A helical minibinder against the sulfur reduction protein DsrE

The starting design is a 63-residue minibinder that lays its second and third helices across the sulfur reduction protein DsrE from Desulfonatronum sp. SC1. All structures and binding outcomes described here are computed, and none comes from an experiment.

Target sequence: MNVAYVFSTQNSHYILSNMILPQLKQGGHGLTVVGMFFFVDNTFMLVKGNDIGERLTKISQETGILIMACDKWAFVRKINDDLVAAARLGCFPDLHAALKDVALSQVITL

Starting design: DRMAERALEYAKKEFGEEKTEEQYQQGLNQFRLLAYNLRQQGVSEEDVEEHSTEMMIFNLKIQ

Along binder helix 2, Gln30 hydrogen-bonds to target Thr109, Leu33 rests against the same threonine, and Leu34 meets target Phe39 and Phe92. Further on, binder Asn37 and Gln41 hydrogen-bond to Ser8 in a target loop. Val43, in the binder's connecting loop, touches target Trp73.

On binder helix 3, Asp47 forms a salt bridge with target Lys72, and His51 hydrogen-bonds to target Trp73. Binder Glu54, Met55, Phe58, Lys61 and Ile62 cover a largely nonpolar target surface that includes Phe92, Leu95, His96, Leu104 and Val107. Each round mutates the working design, meaning the best binder so far.

1. Leu33Glu/Met56Leu performs about as well as the starting design in silico. On helix 2, glutamate leans on target Thr109 as leucine does, while position 56 on helix 3 has no lasting contact in either form. The Thr109 contact appears not to demand a fully nonpolar partner. Neither mutation is kept.

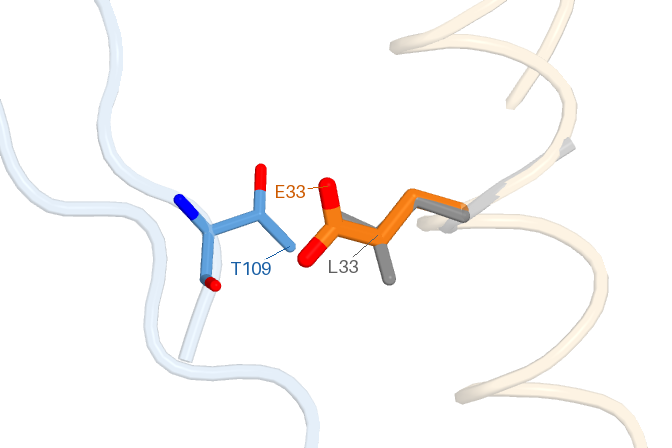
Leu33Glu beside target Thr109, with the old side chain in gray, the new one in orange and the target in blue. Here and below, any dashes link polar atoms that lie close in one sampled model; a bond that most other predictions lack is treated as absent in the text.

2. Glu54Gly is expected to make little difference. The helix 3 glutamate lies against target Phe92, which glycine only grazes. A charged side chain may gain little from this aromatic neighbor, so that removing it costs little. The starting design remains the working design.

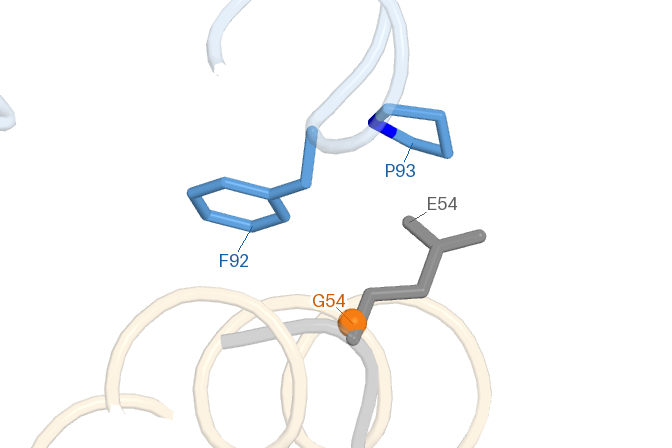
Glu54Gly with target Phe92 and Pro93.

3. Gln41Trp outperforms the working design in silico. At the end of helix 2, tryptophan preserves glutamine's hydrogen bond to the target Ser8 backbone and its contact with Val40, and extends to target Thr9, Gln10 and Asp41. Binder Leu38 also comes against target Phe39. The indole probably suits this loop region because it joins a hydrogen-bond donor to a broad, flat surface. Trp41 is carried forward.

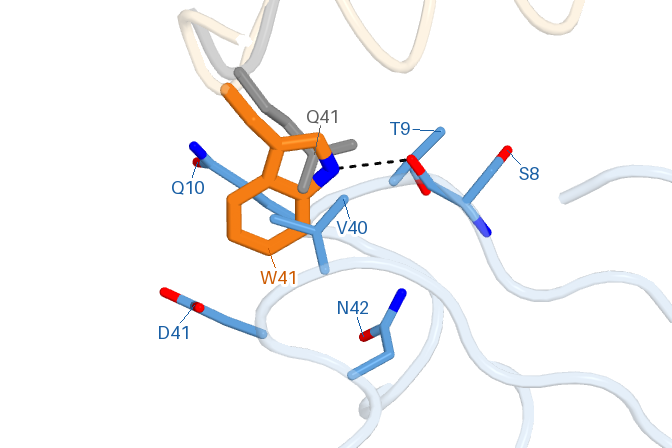
Gln41Trp among target Ser8, Thr9, Gln10, Val40, Asp41 and Asn42.

4. Trp41Gln/Met55Ala is expected to hurt and is set aside. Glutamine retains the backbone hydrogen bond but gives up target Thr9, Gln10 and Asp41, and binder Leu38 leaves target Phe39. On helix 3, Ala55 still reaches target Phe92 but falls short of Val6 and Val107. Both mutations thin the packing, so either could account for the loss.

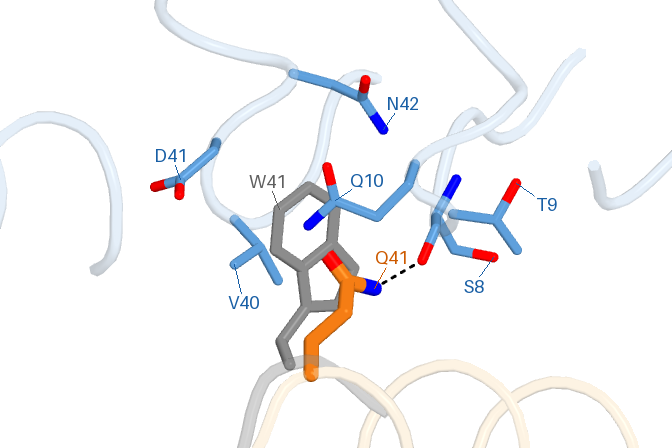
Trp41Gln beside target Ser8 to Gln10 and Val40 to Asn42.

5. Leu38Ala/Ser52Ala is expected to help, and both mutations are kept. Ala38 on helix 2 maintains the contact with target Phe39, while position 52 on helix 3 stays clear of the target. Binder Val43 gains target Val40 and binder Glu54 gains target Pro93, although binder Phe58 loses target Phe92. A closer fit at 38 or alanine's preference for helices at 52 could be responsible.

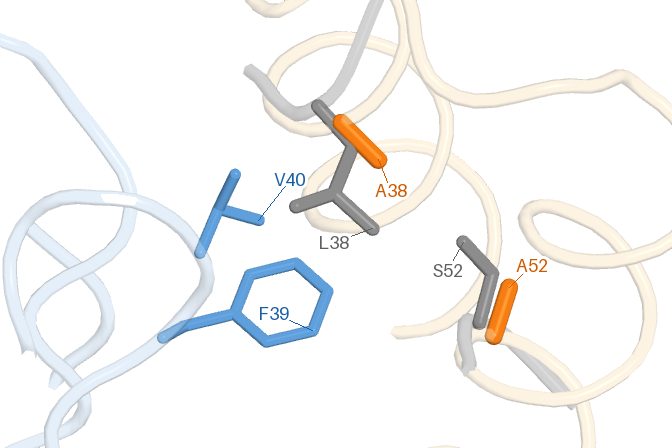
Leu38Ala/Ser52Ala with target Phe39 and Val40.

6. With Glu14Leu/Asn59Gln, the binder outperforms the working design in silico and replaces it. Position 14 on helix 1 makes no sustained target contact before or after, and Gln59 on helix 3 gains only a faint touch of target Val107. Binder Gln30 adds a hydrogen bond to that valine's backbone, while binder His51 trades its bond to target Trp73 for contact with Lys72. The benefit may be indirect and cannot be assigned to either mutation.

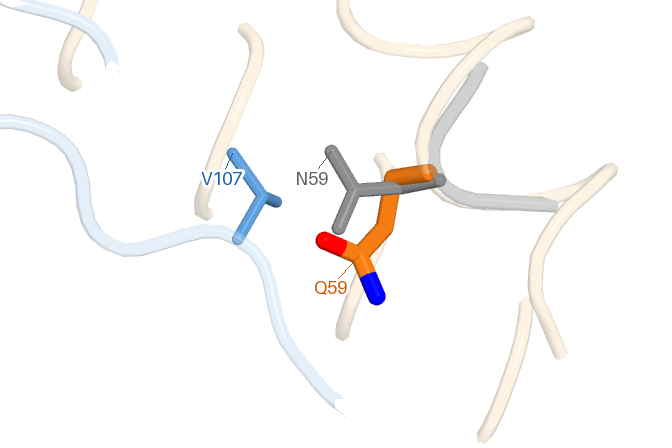
Asn59Gln near target Val107.

7. Asn37Asp/Ala38Gly underperforms in silico and is discarded. Aspartate keeps the hydrogen bond to target Ser8 but loses Thr9, and glycine scarcely reaches target Phe39. Earlier in helix 2, binder Gln30 and Leu33 both let go of target Thr109. The new charge, the lost methyl group or glycine's flexibility could each unsettle this helix.

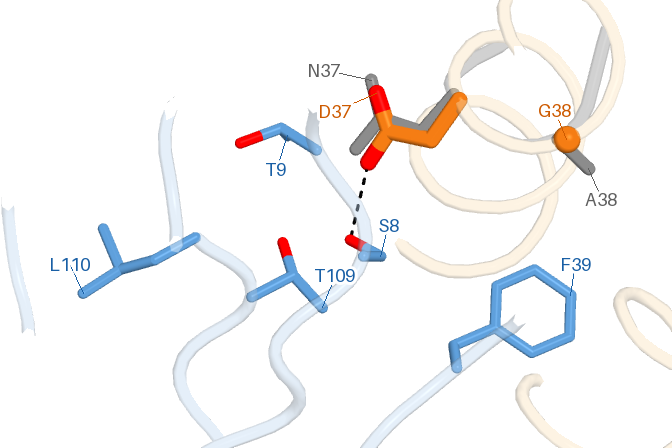
Asn37Asp/Ala38Gly with target Ser8, Thr9, Phe39, Thr109 and Leu110.

8. Asn37His leaves predicted binding about the same. Histidine reproduces asparagine's hydrogen bond to target Ser8 and its contact with Thr9, suggesting that a compact polar ring can stand in for the amide. Elsewhere, binder Asp47 picks up target Trp73 and binder Met55 loses target Val6. Asn37 stays.

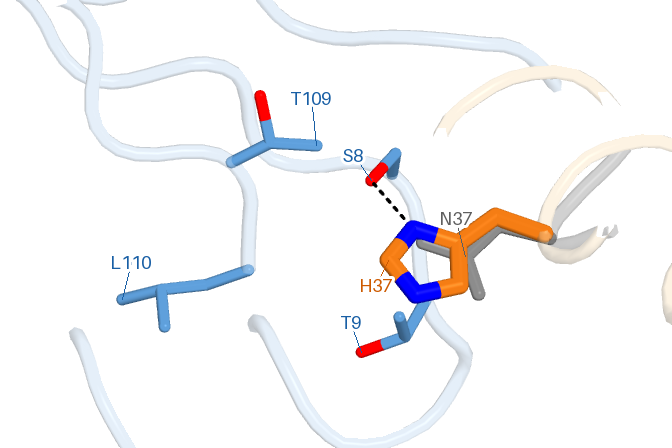
Asn37His beside target Ser8, Thr9, Thr109 and Leu110.

9. Phe58Ser is expected to hurt greatly. The phenylalanine on helix 3 sits among target Leu95, His96, Leu104 and Val107, whereas serine merely brushes target Phe92 and His96. A small polar side chain presumably leaves this hydrophobic patch unfilled. Phe58 is retained.

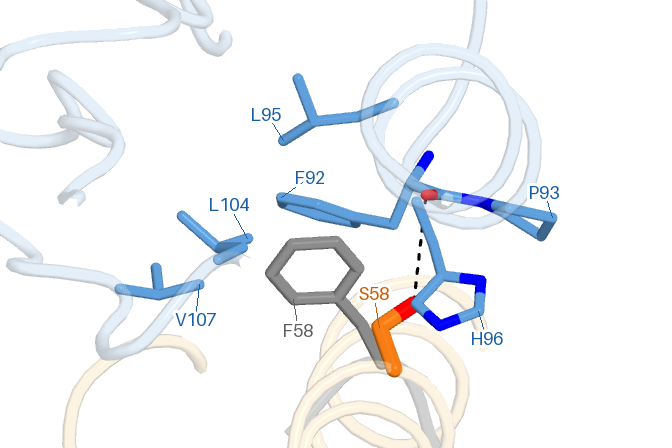
Phe58Ser among target Phe92, Pro93, Leu95, His96, Leu104 and Val107.

10. Asn37Arg underperforms the working design in silico and is not adopted. Arginine still bonds to target Ser8 and touches Thr9. The shifts at binder Asp47 and Met55 seen with histidine recur, but now binder Gln30 also loses its bond to the target Val107 backbone. Accommodating the long, charged side chain may disturb the seating of helix 2.

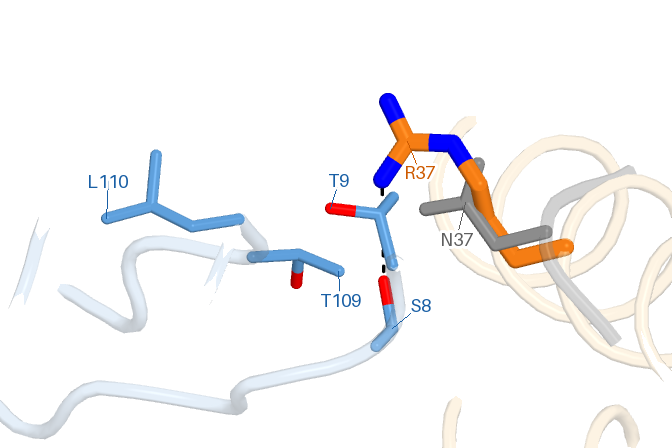
Asn37Arg with target Ser8, Thr9, Thr109 and Leu110.

11. Glu54Gly, tried again on the present working design, is expected to help. Glycine gives up glutamate's packing against target Phe92 and Pro93, keeping only a trace of the former, and binder Phe58 regains target Phe92. Removing the glutamate may let the two rings meet. In round 2 they are already in contact, which could explain why the same mutation is neutral there. Gly54 is carried forward.

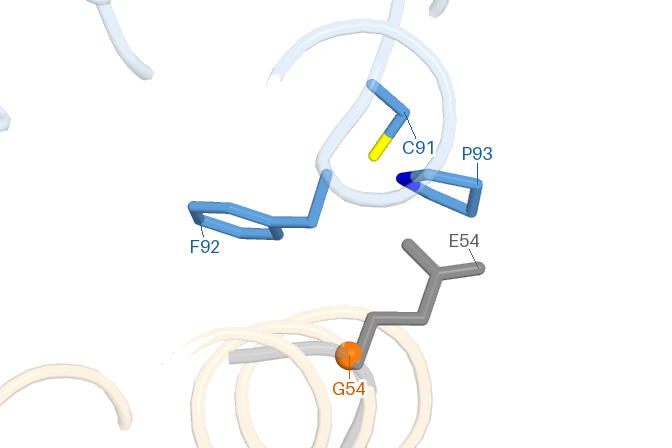
Glu54Gly beside target Cys91, Phe92 and Pro93.

12. Asp47Gly/Lys61Leu underperforms by a wide margin in silico and is dropped. Early in helix 3, glycine forfeits the salt bridge to target Lys72, although binder Glu50 forms one instead. At the far end, leucine contacts target His96 as lysine does. Loss of the original charge pair is a plausible cause, but the two mutations are not tested separately.

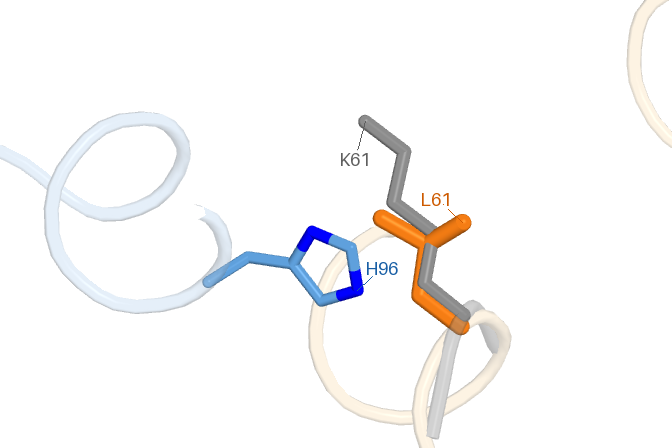
Lys61Leu next to target His96.

13. Trp41Tyr/Gly54Phe is expected to hurt severely, and neither mutation is kept. Tyrosine hydrogen-bonds to the backbone of target Thr9 and Gln10 in place of Ser8. Phe54 covers target Cys91, Phe92 and Pro93, while binder Phe58 loses that phenylalanine. The new contacts may therefore come at the expense of better ones, at either site or both.

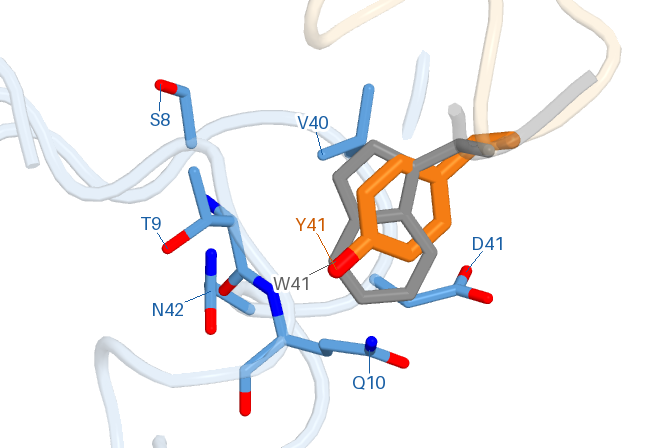
Trp41Tyr among target Ser8 to Gln10 and Val40 to Asn42.

14. Gln30Val underperforms in silico. Glutamine ties helix 2 to a target strand through hydrogen bonds to Thr109 and the Val107 backbone. Valine, short and nonpolar, makes no persistent contact, and binder Phe58 also slips from target Phe92. The site seems to need both reach and polarity, so the result makes chemical sense. Gln30 stays.

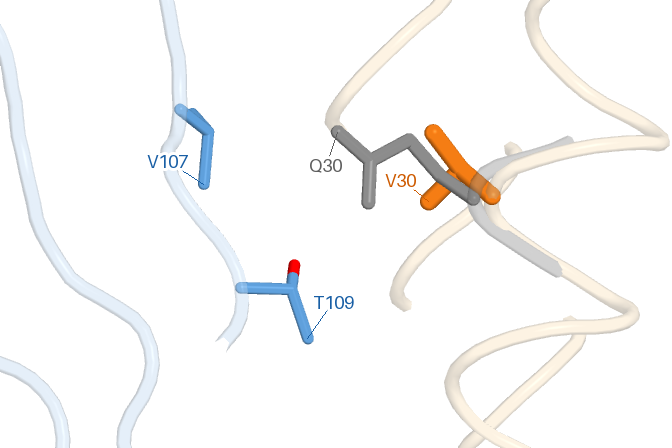
Gln30Val facing target Val107 and Thr109.

15. The Trp41Val/Phe58Met variant underperforms heavily in silico and is set aside. Valine keeps only target Val40 from tryptophan's contacts and has no side-chain donor for the Ser8 backbone. Methionine holds most of phenylalanine's neighbors but misses target Leu104. The contact loss is greater at binder position 41, though both mutations may contribute.

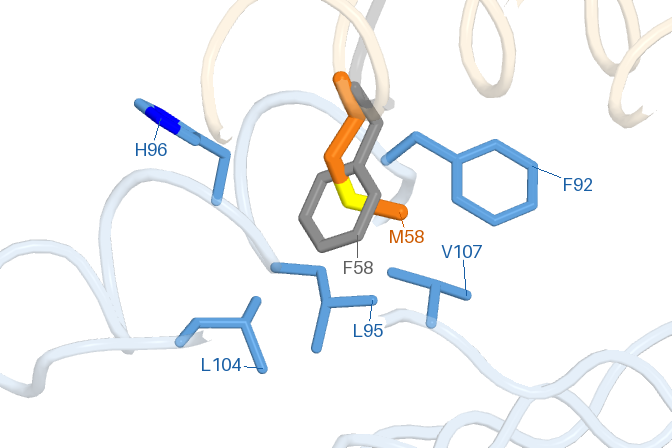
Phe58Met among target Phe92, Leu95, His96, Leu104 and Val107.

16. Asn37Tyr is expected to hurt greatly and is rejected. Asparagine engages target Ser8 and Thr9, but the tyrosine variant cannot be placed reliably on the target, so its contacts offer no explanation. Since histidine is tolerated and arginine is less so, the large, rigid phenol may exceed the available room.

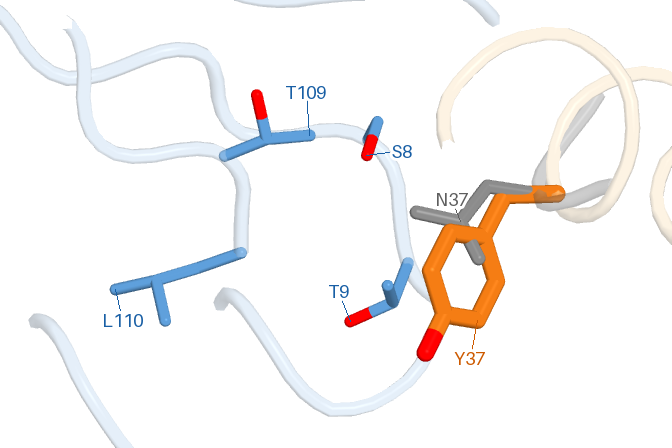
Asn37Tyr with target Ser8, Thr9, Thr109 and Leu110.

17. Trp41Lys/Met55Ala markedly underperforms in silico, and the working design stands. The pair removes both the indole lying along the target's Ser8 loop and the methionine reaching target Val6, Phe92 and Val107. The modelled arrangement is too uncertain to show what replaces those contacts. Weakening both helices at once is a possible cause.

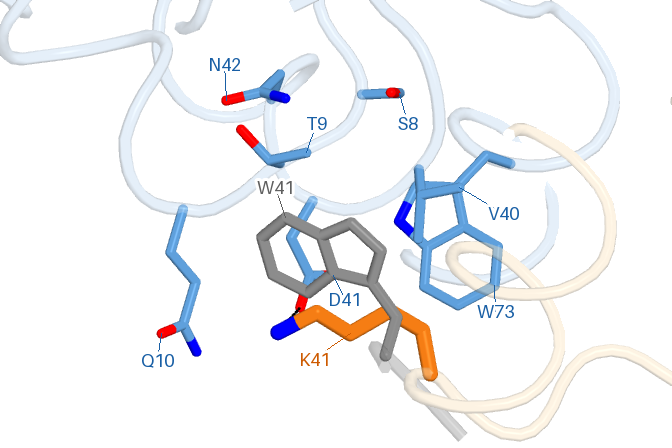
Trp41Lys with target Ser8 to Gln10, Val40 to Asn42 and Trp73.

18. Trp41Lys alone is expected to hurt severely. Lysine lies against target Thr9 and Val40 but loses Gln10, Asp41 and the Ser8 backbone bond, and it forms no salt bridge with the target aspartate. This mutation thus suffices for a large predicted loss with binder Met55 intact, probably because a flexible charged chain cannot match the indole's shape. Trp41 stays.

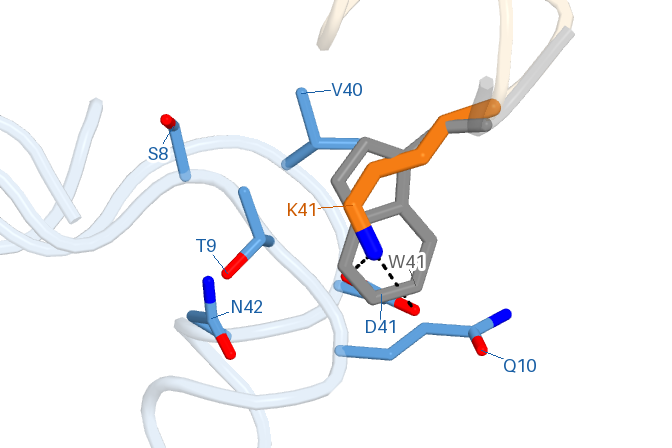
Trp41Lys beside target Ser8, Thr9, Gln10, Val40, Asp41 and Asn42.

19. Ala38Ser underperforms by a large margin in silico and is not kept. Alanine's methyl group sits against target Phe39, which serine hardly contacts. That small change does not fully explain so large an effect. A hydroxyl may be costly to bury here, and serine is also less favorable in a helix.

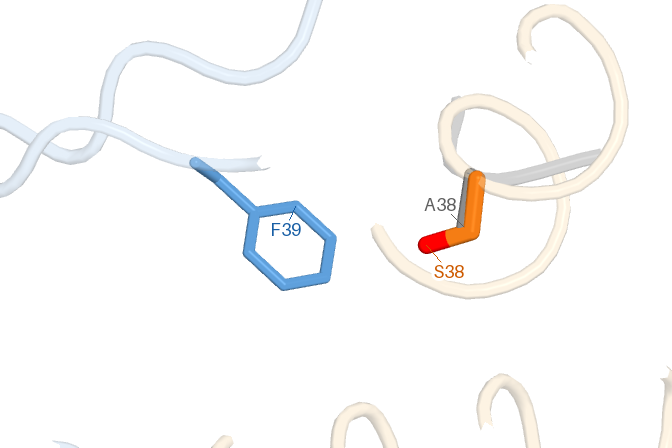
Ala38Ser next to target Phe39.

The best design is the one reached in round 11. It carries Glu14Leu/Leu38Ala/Gln41Trp/Ser52Ala/Glu54Gly/Asn59Gln, far outperforms the starting design in silico, and has a confidently predicted interface.

Final design: DRMAERALEYAKKLFGEEKTEEQYQQGLNQFRLLAYNARQWGVSEEDVEEHATGMMIFQLKIQ

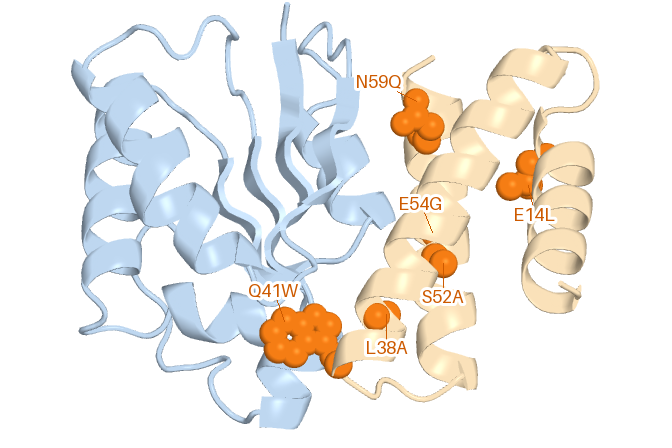
The whole final complex, with the target in pale blue, the binder in pale orange and the side chains that differ from the start as orange spheres.

Against DsrE, the predictions favor an aromatic anchor on each contacting helix. Binder Trp41 covers the target surface around Thr9 and Val40 while bonding to the Ser8 backbone, and binder Phe58 fills the patch formed by target Phe92, Leu95, His96, Leu104 and Val107. Between them, binder Leu34, Ala38 and Met55 supply nonpolar packing, and glycine at 54 appears to leave room for Phe58 to meet target Phe92.

The favored polar groups are a glutamine at binder position 30, long enough to bond to the target strand, and a compact asparagine or histidine at 37 for target Ser8. An acid at binder position 47 opposite target Lys72 also seems worth keeping, although its support, like that for Met55, comes only from paired mutations.

The predictions disfavor serine at binder positions 38 or 58, lysine at 41, valine at 30, and arginine or tyrosine at 37. Other replacements for Trp41 and a bulky ring at 54 also fare poorly in combination, and are best avoided even when they offer new contacts.